# Fitting an antibody to a DNA ligase BRCT domain

This site poses a problem of mixed chemistry: hydrocarbon side chains lie among amides and charged groups, so a binder must cover greasy surface while accommodating polar neighbours that would otherwise face water. The target is the BRCT domain of DNA ligase from Chlamydia felis, and the binder is an antibody Fv. All structures and binding effects described here come from computation, and none has been measured.

Target sequence: RASASCQGKTFVITGSLEKMTRSEAEASIRNCGGKVGSSVSKSINYLVVGKDPGSKLKKAQELQIPILNESDLLKILYPN

Starting Fv: VH: QVQLQESGAEVMKPGASVKISCKATGYTFTNYVIEWMKQRPGGGLEYIGEIYPRNGRTYYNEKFKGKATFTADTSSNTAYMQLSSLTSEDSAVYYCARGLPLIDYWGQGTTLTVSS VL: DIELTQSPATLSVTPGDSVSLSCRASQSISVYLHWYQQKSHEPPRLLIKYAIQKASGIPSRFSGSGSGTDFTLSINSVETEDFGMYFCGQNSKLPYTFGGGTKLEIK

Co-folded model of the target and the binder:
């Protein structure tokens, strides 16, 4: 049964992840009850930052959006 | 307002064990990690490890494996760190803090003194 | 483990002086560097997160800069309540690590 650990949370992913493809991460977020957005705004909950993140990182910092690295995301997505 | 309230100072003999508590208020306990740190007198901060109360997942810094053990009780919003086989090297102030995505709010610290 | 080296170890200043504190990482930690203030007999307090972002309630005289391996905390016009220890900490890679600290003290 899919976890609801992301219920009510909207994630945006920027840059490349090491342990999963972007598609895999997005699917996992949706499977735990979360939503995936395409742009950084005050309405999102988290920016997930991989390698070479581009302008979305700067915008998230300006809007004070919580920033997760891939390890942080894995803690949210998967129990041990 | 986020608050982490640690248990009181402890004076222990070598070889004993101690359990430090960290009670969280002002936020949803299961949405954040609890981080544990050690600070020796005049020294900097050392990261011991963390527990994620939602699922019990732990990480231990290799330097503290076998020394520290973390648990969490989601019914009381309290995290615990047990330190075993105490030596004088364990005398320090121990902090819990809220994490994920970063260490932001800290408890007041628990002073542990280990002496004969 | 990622080593954080802070300099100087001690900085003696008069209130009103402006200062810069350095933190250098042994490998790139991107923006995952945070600054903490610790006054005597108190827990650390988050000042700057992700290299440049002031934490909630932190006065405008505090600012952070840098990325990768070289980071700076700047205090413009030091006030008497600013004296104490300053630590940098990284959460780029486990185990998380902290610098040895810079003591800001009254001259």
């Amino acid at each position: 049964r899919a976890s609801a650990s992301c219920q009510g949370k909207t994630f945006v992913i920027t840059g490349s992840l090491e342990k999963m493809t972007r598609s895999e991460a997005e699917a996992s977020i949706r499977n735990c009850g979360g939503k995936v957005g395409s742009s950084v705004s005050k309405s999102i909950n988290y920016l997930v930052v991989g390698k070479d993140p581009g302008s979305k990182l700067k915008k998230a910092q300006e809007l004070q959006i919580p920033i997760l690295n891939e390890s942080d995301l894995l803690k949210i997505l998967y129990p041990n | 307002q986020v608050q982490l309230q640690e248990s009181g100072a402890e004076v222990m003999k070598p070889g004993a064990s101690v359990k430090i508590s960290c009670k969280a208020t002002g936020y949803t306990f299961t949405n954040y990690v609890i981080e544990w740190m050690k600070q020796r007198p005049g020294g900097g901060l050392e990261y011991i490890g963390e527990i994620y109360p939602r699922n019990g997942r732990t990480y231990y810094n290799e330097k503290f494996k076998g020394k520290a053990t973390f648990t969490a009780d989601t019914s009381s919003n309290t995290a615990y760190m047990q330190l075993s086989s105490l030596t004088s090297e364990d005398s320090a102030v121990y902090y819990c803090a809220r994490g994920l995505p970063l260490i932001d709010y800290w408890g007041q610290g628990t002073t542990l003194t280990v002496s004969s | 483990d990622i080593e954080l080296t802070q300099s100087p170890a001690t900085l003696s200043v008069t209130p009103g002086d402006s200062v810069s504190l350095s933190c250098r990482a042994s490998q790139s930690i991107s923006v995952y560097l945070h600054w903490y203030q610790q006054k005597s007999h108190e827990p650390p307090r988050l000042l700057i997160k992700y290299a440049i972002q002031k934490a909630s309630g932190i006065p405008s005289r505090f600012s952070g800069s840098g990325s990768g391996t070289d980071f700076t905390l700047s205090i413009n016009s030091v006030e008497t309540e600013d004296f104490g220890m300053y630590f940098c900490g990284q959460n780029s890679k486990l185990p998380y690590t902290f610098g040895g600290g810079t003591k800001l003290e009254i001259k």

Numbering runs sequentially along each chain, without an antibody scheme. Binder residues are marked heavy or light, and all others belong to the target. Each step mutates the incumbent, the best design so far.

## Around target Lys75, Gln61 and Asn69

Heavy Glu50 forms a salt bridge with target Lys75, while light Tyr50 rests on Ile67, hydrogen-bonds to its backbone and uses its own backbone to bond with Gln61. Is complex formation favoured or disfavoured by heavy E50G with light Y50R?

Strongly disfavoured, the prediction says. No reliable pose emerges, and the starting design stays. Losing the charge pair and putting a charge beside Ile67 could each be costly.

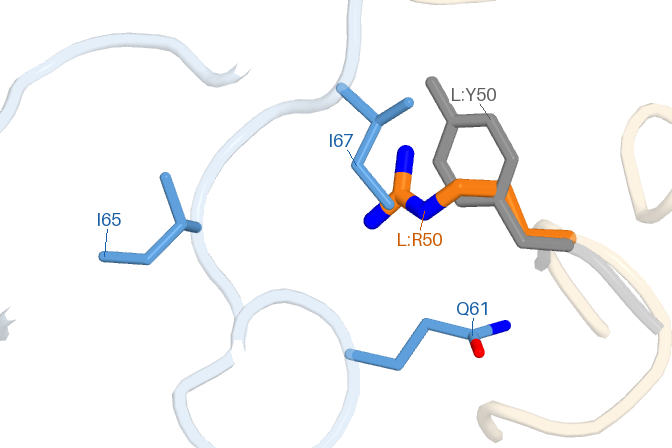
Light Y50R near target Gln61, Ile65 and Ile67, with the old side chain gray, the new one orange and target residues blue. These views use one predicted model apiece and draw its polar contacts as dashes; the description keeps to bonds found in a majority of the models.

Heavy Arg54 grazes target Ser5, and light Tyr32 lies against Asn69. Should heavy R54K with light Y32H be avoided?

Not necessarily; the pair is predicted to be about neutral, though it is not kept. The lysine brushes Pro79, while the histidine contacts Val49 and Asn69 and hydrogen-bonds to the Val49 backbone. A different flat ring seems acceptable here.

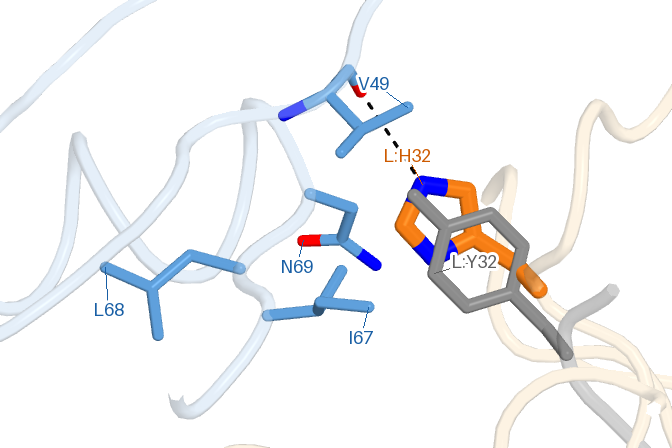
Light Y32H with target Val49, Ile67, Leu68 and Asn69.

Heavy Gly56 has no steady contact, heavy Leu100 leans on target Asp72, and light Ile52 on Gln61. Can I order heavy G56V/L100V with light I52S without worrying about losing binding?

No, predicted binding drops sharply. The complex cannot be placed with confidence. The two shortened side chains may lose packing, or valine may strain a loop shaped around glycine.

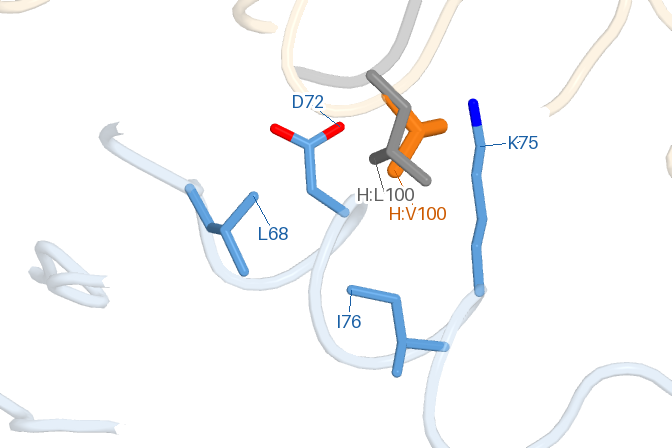
Heavy L100V with target Leu68, Asp72, Lys75 and Ile76.

Heavy Tyr52 skims target Lys75, light Tyr96 hydrogen-bonds to it, and light Tyr50 engages Gln61 and Ile67. Does heavy Y52N with light Y50L/Y96W improve, impair or maintain binding?

It is expected to impair binding severely. There is no trustworthy pose to inspect, but tryptophan is bulkier than tyrosine and lacks its hydroxyl, which may leave Lys75 short of a partner.

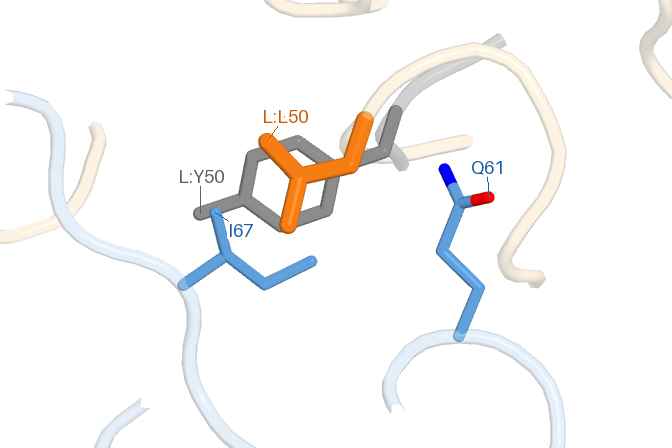
Light Y50L with target Gln61 and Ile67.

Heavy Glu50 pairs with target Lys75, and heavy Pro101 sits on Leu68. Does heavy E50N/P101I improve complementarity?

No, computed binding is far worse, and the pose is uncertain. Asparagine cannot supply the negative charge, and removing proline may loosen CDR-H3.

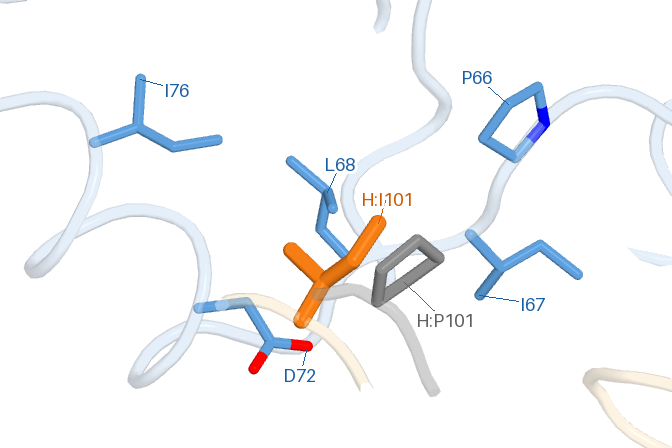
Heavy P101I with target Pro66, Ile67, Leu68, Asp72 and Ile76.

Light Tyr50 engages target Gln61 and Ile67, while light Gln53 both touches and hydrogen-bonds to Gln61. Is complex formation favoured or disfavoured by light Y50I/Q53M?

Favoured in the model, making this the incumbent. Light Ile50 keeps its backbone bond to Gln61 and its packing against Ile67, and light Met53 lies along Gln61 and Gln64. Heavy Arg57 also gains a bond to the Asn80 backbone. The mutated positions give up hydrogen bonds, which suggests that nonpolar packing serves this patch at least as well.

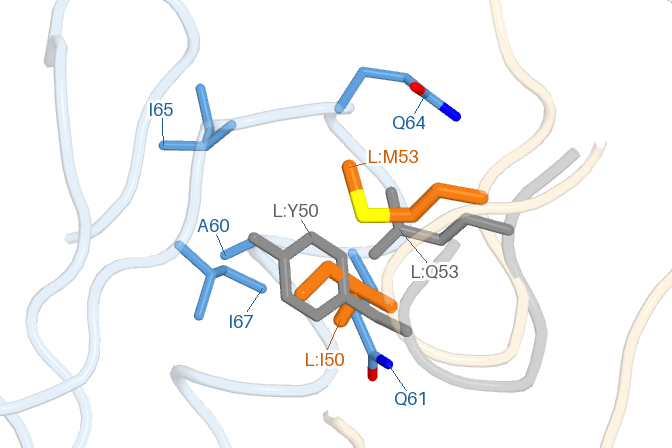
Light Y50I/Q53M with target Ala60, Gln61, Gln64, Ile65 and Ile67.

Heavy Asn31 has no lasting contact, and light Tyr32 meets target Asn69. Should heavy N31D with light Y32F be avoided?

No, predicted binding rises greatly, and both mutations carry forward. Light Phe32 nestles against Val49, Ile67, Leu68 and Asn69. Heavy Asp31 finds no steady partner, and heavy Arg57 loses its bond to the Asn80 backbone. Shedding the hydroxyl plausibly lets the ring settle into a largely hydrophobic patch, although neither mutation is tested alone.

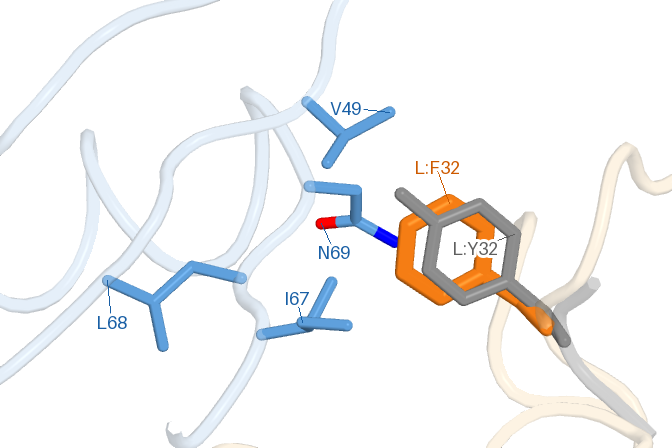
Light Y32F with target Val49, Ile67, Leu68 and Asn69.

## The target helix bearing Asp72 and Lys75

Heavy Glu50 bridges to target Lys75, heavy Tyr52 just reaches it, and the light Asn91 backbone bonds to Asn69. Can I safely order heavy E50A/Y52S with light N91V?

No, binding is expected to fall steeply. Light Val91 preserves the backbone bond and heavy Arg57 regains the Asn80 backbone, but neither new heavy residue holds a contact, and light Tyr96 lets go of Lys75. Stripping that lysine of partners is the likely cost.

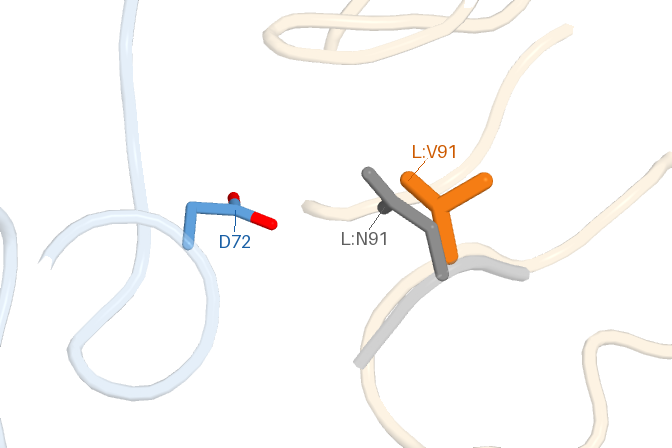
Light N91V with target Asp72.

Heavy Pro101 rests on target Leu68, and light Tyr96 bonds to Lys75. What is the estimate for heavy P101T with light Y96F: improved, impaired or maintained binding?

Greatly impaired, by prediction. Threonine still meets Leu68, but light Phe96 has no steady contact and heavy Leu100 leaves Asp72. Heavy Tyr52 now presses on Lys75, apparently a poor substitute for a hydrogen bond. A shift in CDR-H3 may add to the loss.

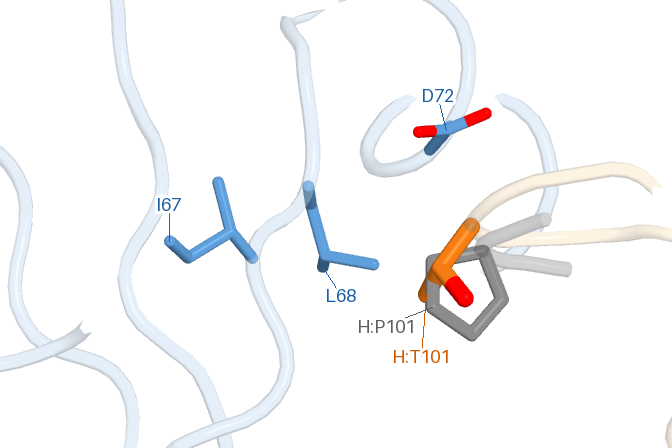
Heavy P101T with target Ile67, Leu68 and Asp72.

Heavy Glu50 pairs with target Lys75, heavy Pro101 contacts Leu68, and light Lys49, in the framework, grazes Gln64. Does heavy E50Y/P101Q with light K49T improve the fit?

No, modelled binding worsens greatly. Tyrosine lies against Lys75 without balancing its charge, glutamine still touches Leu68, and threonine has no stable contact. Heavy Leu100 again leaves Asp72, suggesting that the proline helps position its neighbour.

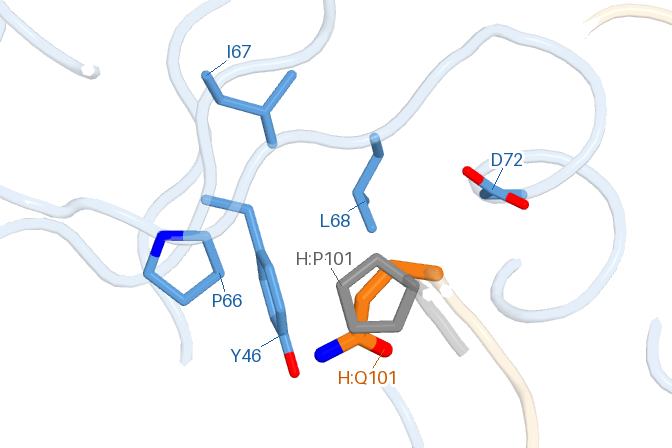
Heavy P101Q with target Tyr46, Pro66, Ile67, Leu68 and Asp72.

## The target's C-terminal tail and the Val49 patch

Heavy Tyr52 skims target Lys75, light Ser92 skims Asn69, and light Ser30 has no regular partner. Is complex formation favoured or disfavoured by heavy Y52F with light S30L/S92E?

It is predicted to be favoured, and all three join the incumbent. Heavy Phe52 packs against Pro79, light Leu30 reaches Lys51, and light Glu92 hydrogen-bonds to Asn69. Light Lys93 also gains a salt bridge with Glu18. The benefit may be shared across this wider footprint.

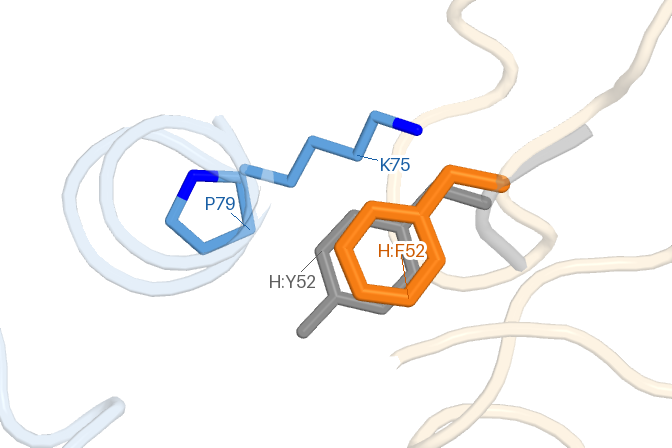
Heavy Y52F with target Lys75 and Pro79.

Light Phe32 covers target Val49 and Ile67 through Asn69, and light Ile52 touches Gln61. Should light F32L/I52G be avoided?

Yes, computed binding drops heavily, and no dependable pose is found. Leucine lacks the broad face of a ring and glycine has no side chain, so both probably sacrifice packing.

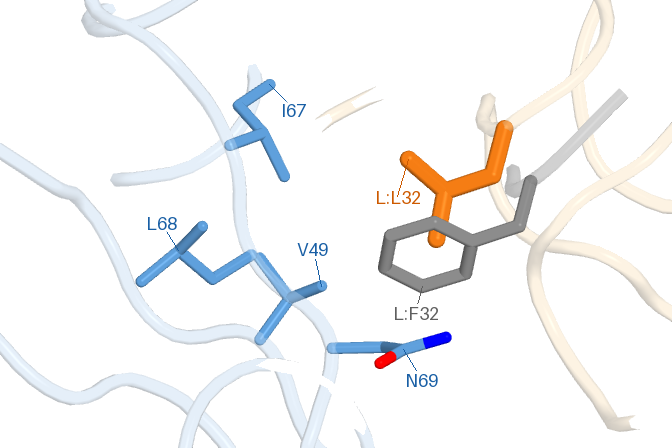
Light F32L with target Val49, Ile67, Leu68 and Asn69.

Heavy Asn55 touches target Pro79 and bonds to its backbone, heavy Arg57 bonds to the Tyr78 backbone, and light Ala51 has no steady contact. Can I order heavy N55L/R57K with light A51T without fear of losing binding?

Yes, binding is expected to improve, and this becomes the incumbent. Heavy Leu55 and heavy Lys57 both lie against Pro79 and Asn80, heavy Leu100 gains Ile76, and light Thr51 remains without a partner. Packing again replaces hydrogen bonds, perhaps because the proline ring suits hydrocarbon neighbours, including the stem of lysine.

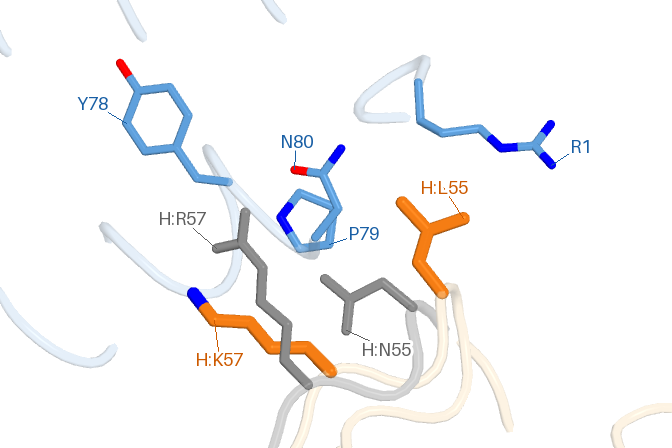
Heavy N55L/R57K with target Arg1, Tyr78, Pro79 and Asn80.

## The target stretch from Ile67 to Ile76

Light Phe32 occupies the patch around target Val49 and Leu68, and the light Asn91 backbone bonds to Asn69. Would light F32L/N91Q improve, impair or maintain binding?

The prediction is a large impairment, with no convincing pose. Loss of the ring is again a suspect, although the longer glutamine might also crowd its surroundings.

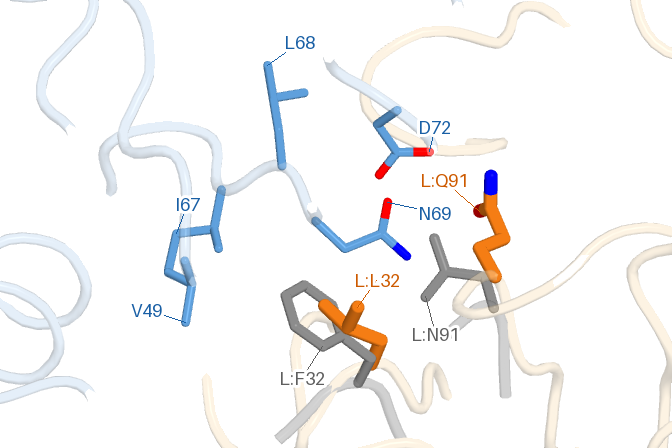
Light F32L/N91Q with target Val49, Ile67, Leu68, Asn69 and Asp72.

Heavy Leu100 spans target Asp72, Lys75 and Ile76, heavy Pro101 meets Leu68, and light Phe32 covers the Val49 patch. Does heavy L100F/P101L with light F32P improve complementarity?

No, predicted binding is much worse. The model settles on no clear arrangement, so contacts cannot explain the result. Moving prolines into and out of loops could reshape them, on top of the changes in side-chain size.

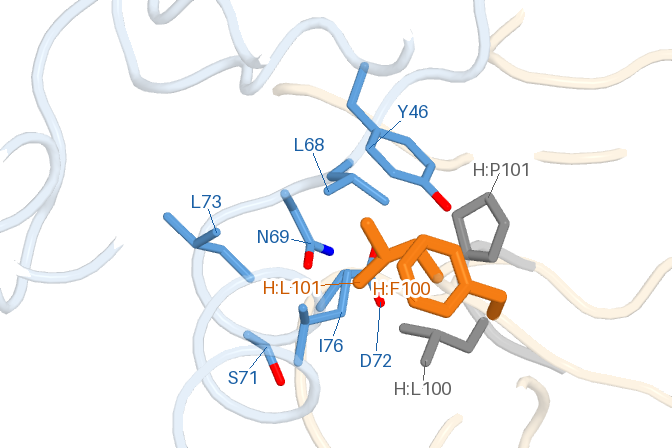
Heavy L100F/P101L laid onto the earlier design's pose, near target Leu68, Asn69, Asp72 and Ile76.

Heavy Leu100 lies on target Asp72, Lys75 and Ile76, light Ile50 engages Gln61 and Ile67, and light Tyr96 bonds to Lys75. Is complex formation favoured or disfavoured by heavy L100Q with light I50K/Y96L?

Heavily disfavoured in the computation, which yields no reliable pose. Two nonpolar contacts become polar or charged while a hydroxyl disappears, and any of these could be responsible.

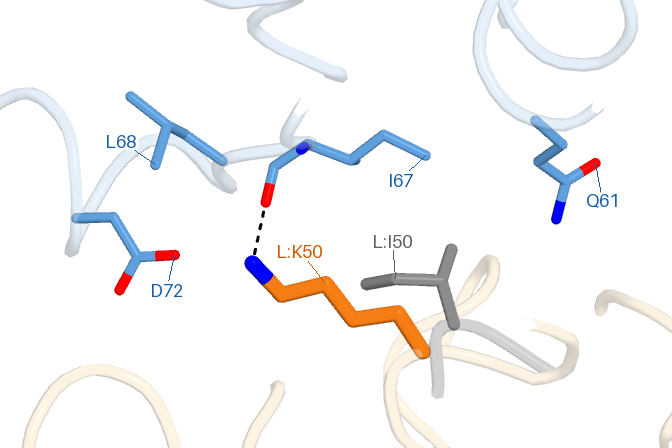
Light I50K with target Gln61, Ile67, Leu68 and Asp72.

Light Phe32 contacts target Val49 and Ile67 through Asn69, and light Asn91 holds Asn69 by a backbone bond. Should light F32L/N91G be avoided?

Yes, expected binding falls far below the incumbent's. Glycine keeps the backbone bond, but light Leu32 touches only Asn69. Heavy Phe52 gains Lys75 and light Glu92 adds a backbone bond to Asn69, evidently without compensating. Uncovering the hydrophobic patch is the likely cause, though glycine's flexibility may contribute.

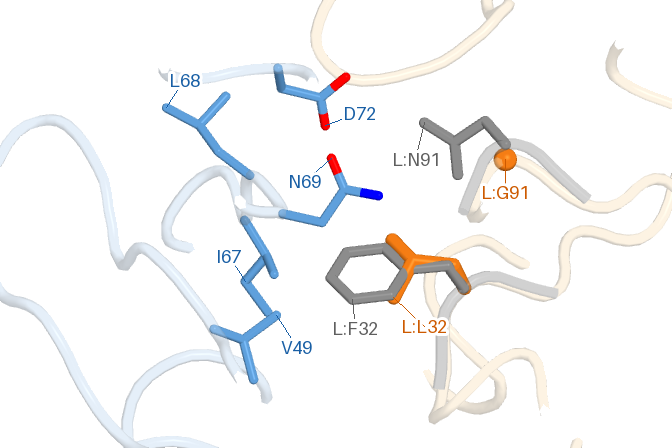
Light F32L/N91G with target Val49, Ile67, Leu68, Asn69 and Asp72.

## The whole interface

The best design carries heavy N31D/Y52F/N55L/R57K and light S30L/Y32F/Y50I/A51T/Q53M/S92E. It is predicted to bind far better than the start, with a confidently modelled interface.

Final Fv: VH: QVQLQESGAEVMKPGASVKISCKATGYTFTDYVIEWMKQRPGGGLEYIGEIFPRLGKTYYNEKFKGKATFTADTSSNTAYMQLSSLTSEDSAVYYCARGLPLIDYWGQGTTLTVSS VL: DIELTQSPATLSVTPGDSVSLSCRASQSILVFLHWYQQKSHEPPRLLIKITIMKASGIPSRFSGSGSGTDFTLSINSVETEDFGMYFCGQNEKLPYTFGGGTKLEIK

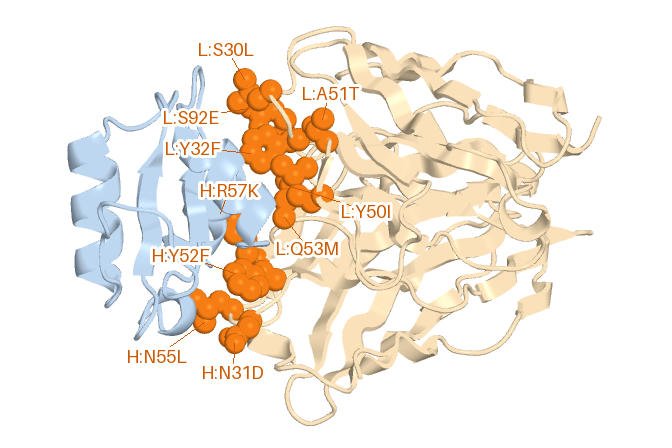
The final complex, with the target pale blue, the binder pale orange and side chains that differ from the start as orange spheres.

What does this target want from a binder? The predictions favour polar partners for target Lys75: a carboxylate at heavy 50 and a tyrosine hydroxyl at light 96. They also favour a flat ring at light 32, preferably phenylalanine, over Val49, Ile67 and Leu68. Heavy Leu100 and heavy Pro101 cover the adjoining surface, while the light Asn91 backbone and light Glu92 hydrogen-bond to Asn69.

Elsewhere, the predictions mostly favour packing. Isoleucines at light 50 and 52 and methionine at light 53 suit the region of Gln61, Gln64 and Ile67. Heavy Phe52, heavy Leu55 and heavy Lys57 gather around Pro79, while light Leu30 and light Lys93 extend the interface to Lys51 and Glu18.

The models disfavour designs that remove a polar partner of Lys75, replace heavy Leu100 or heavy Pro101, lose the aromatic ring at light 32, shrink light Ile52 or put a positive charge at light 50. Nonpolar character alone is no guarantee, since leucine at light 50 also appears in a poorly ranked design. Every step changes several residues, so these preferences are inferences from recurring patterns.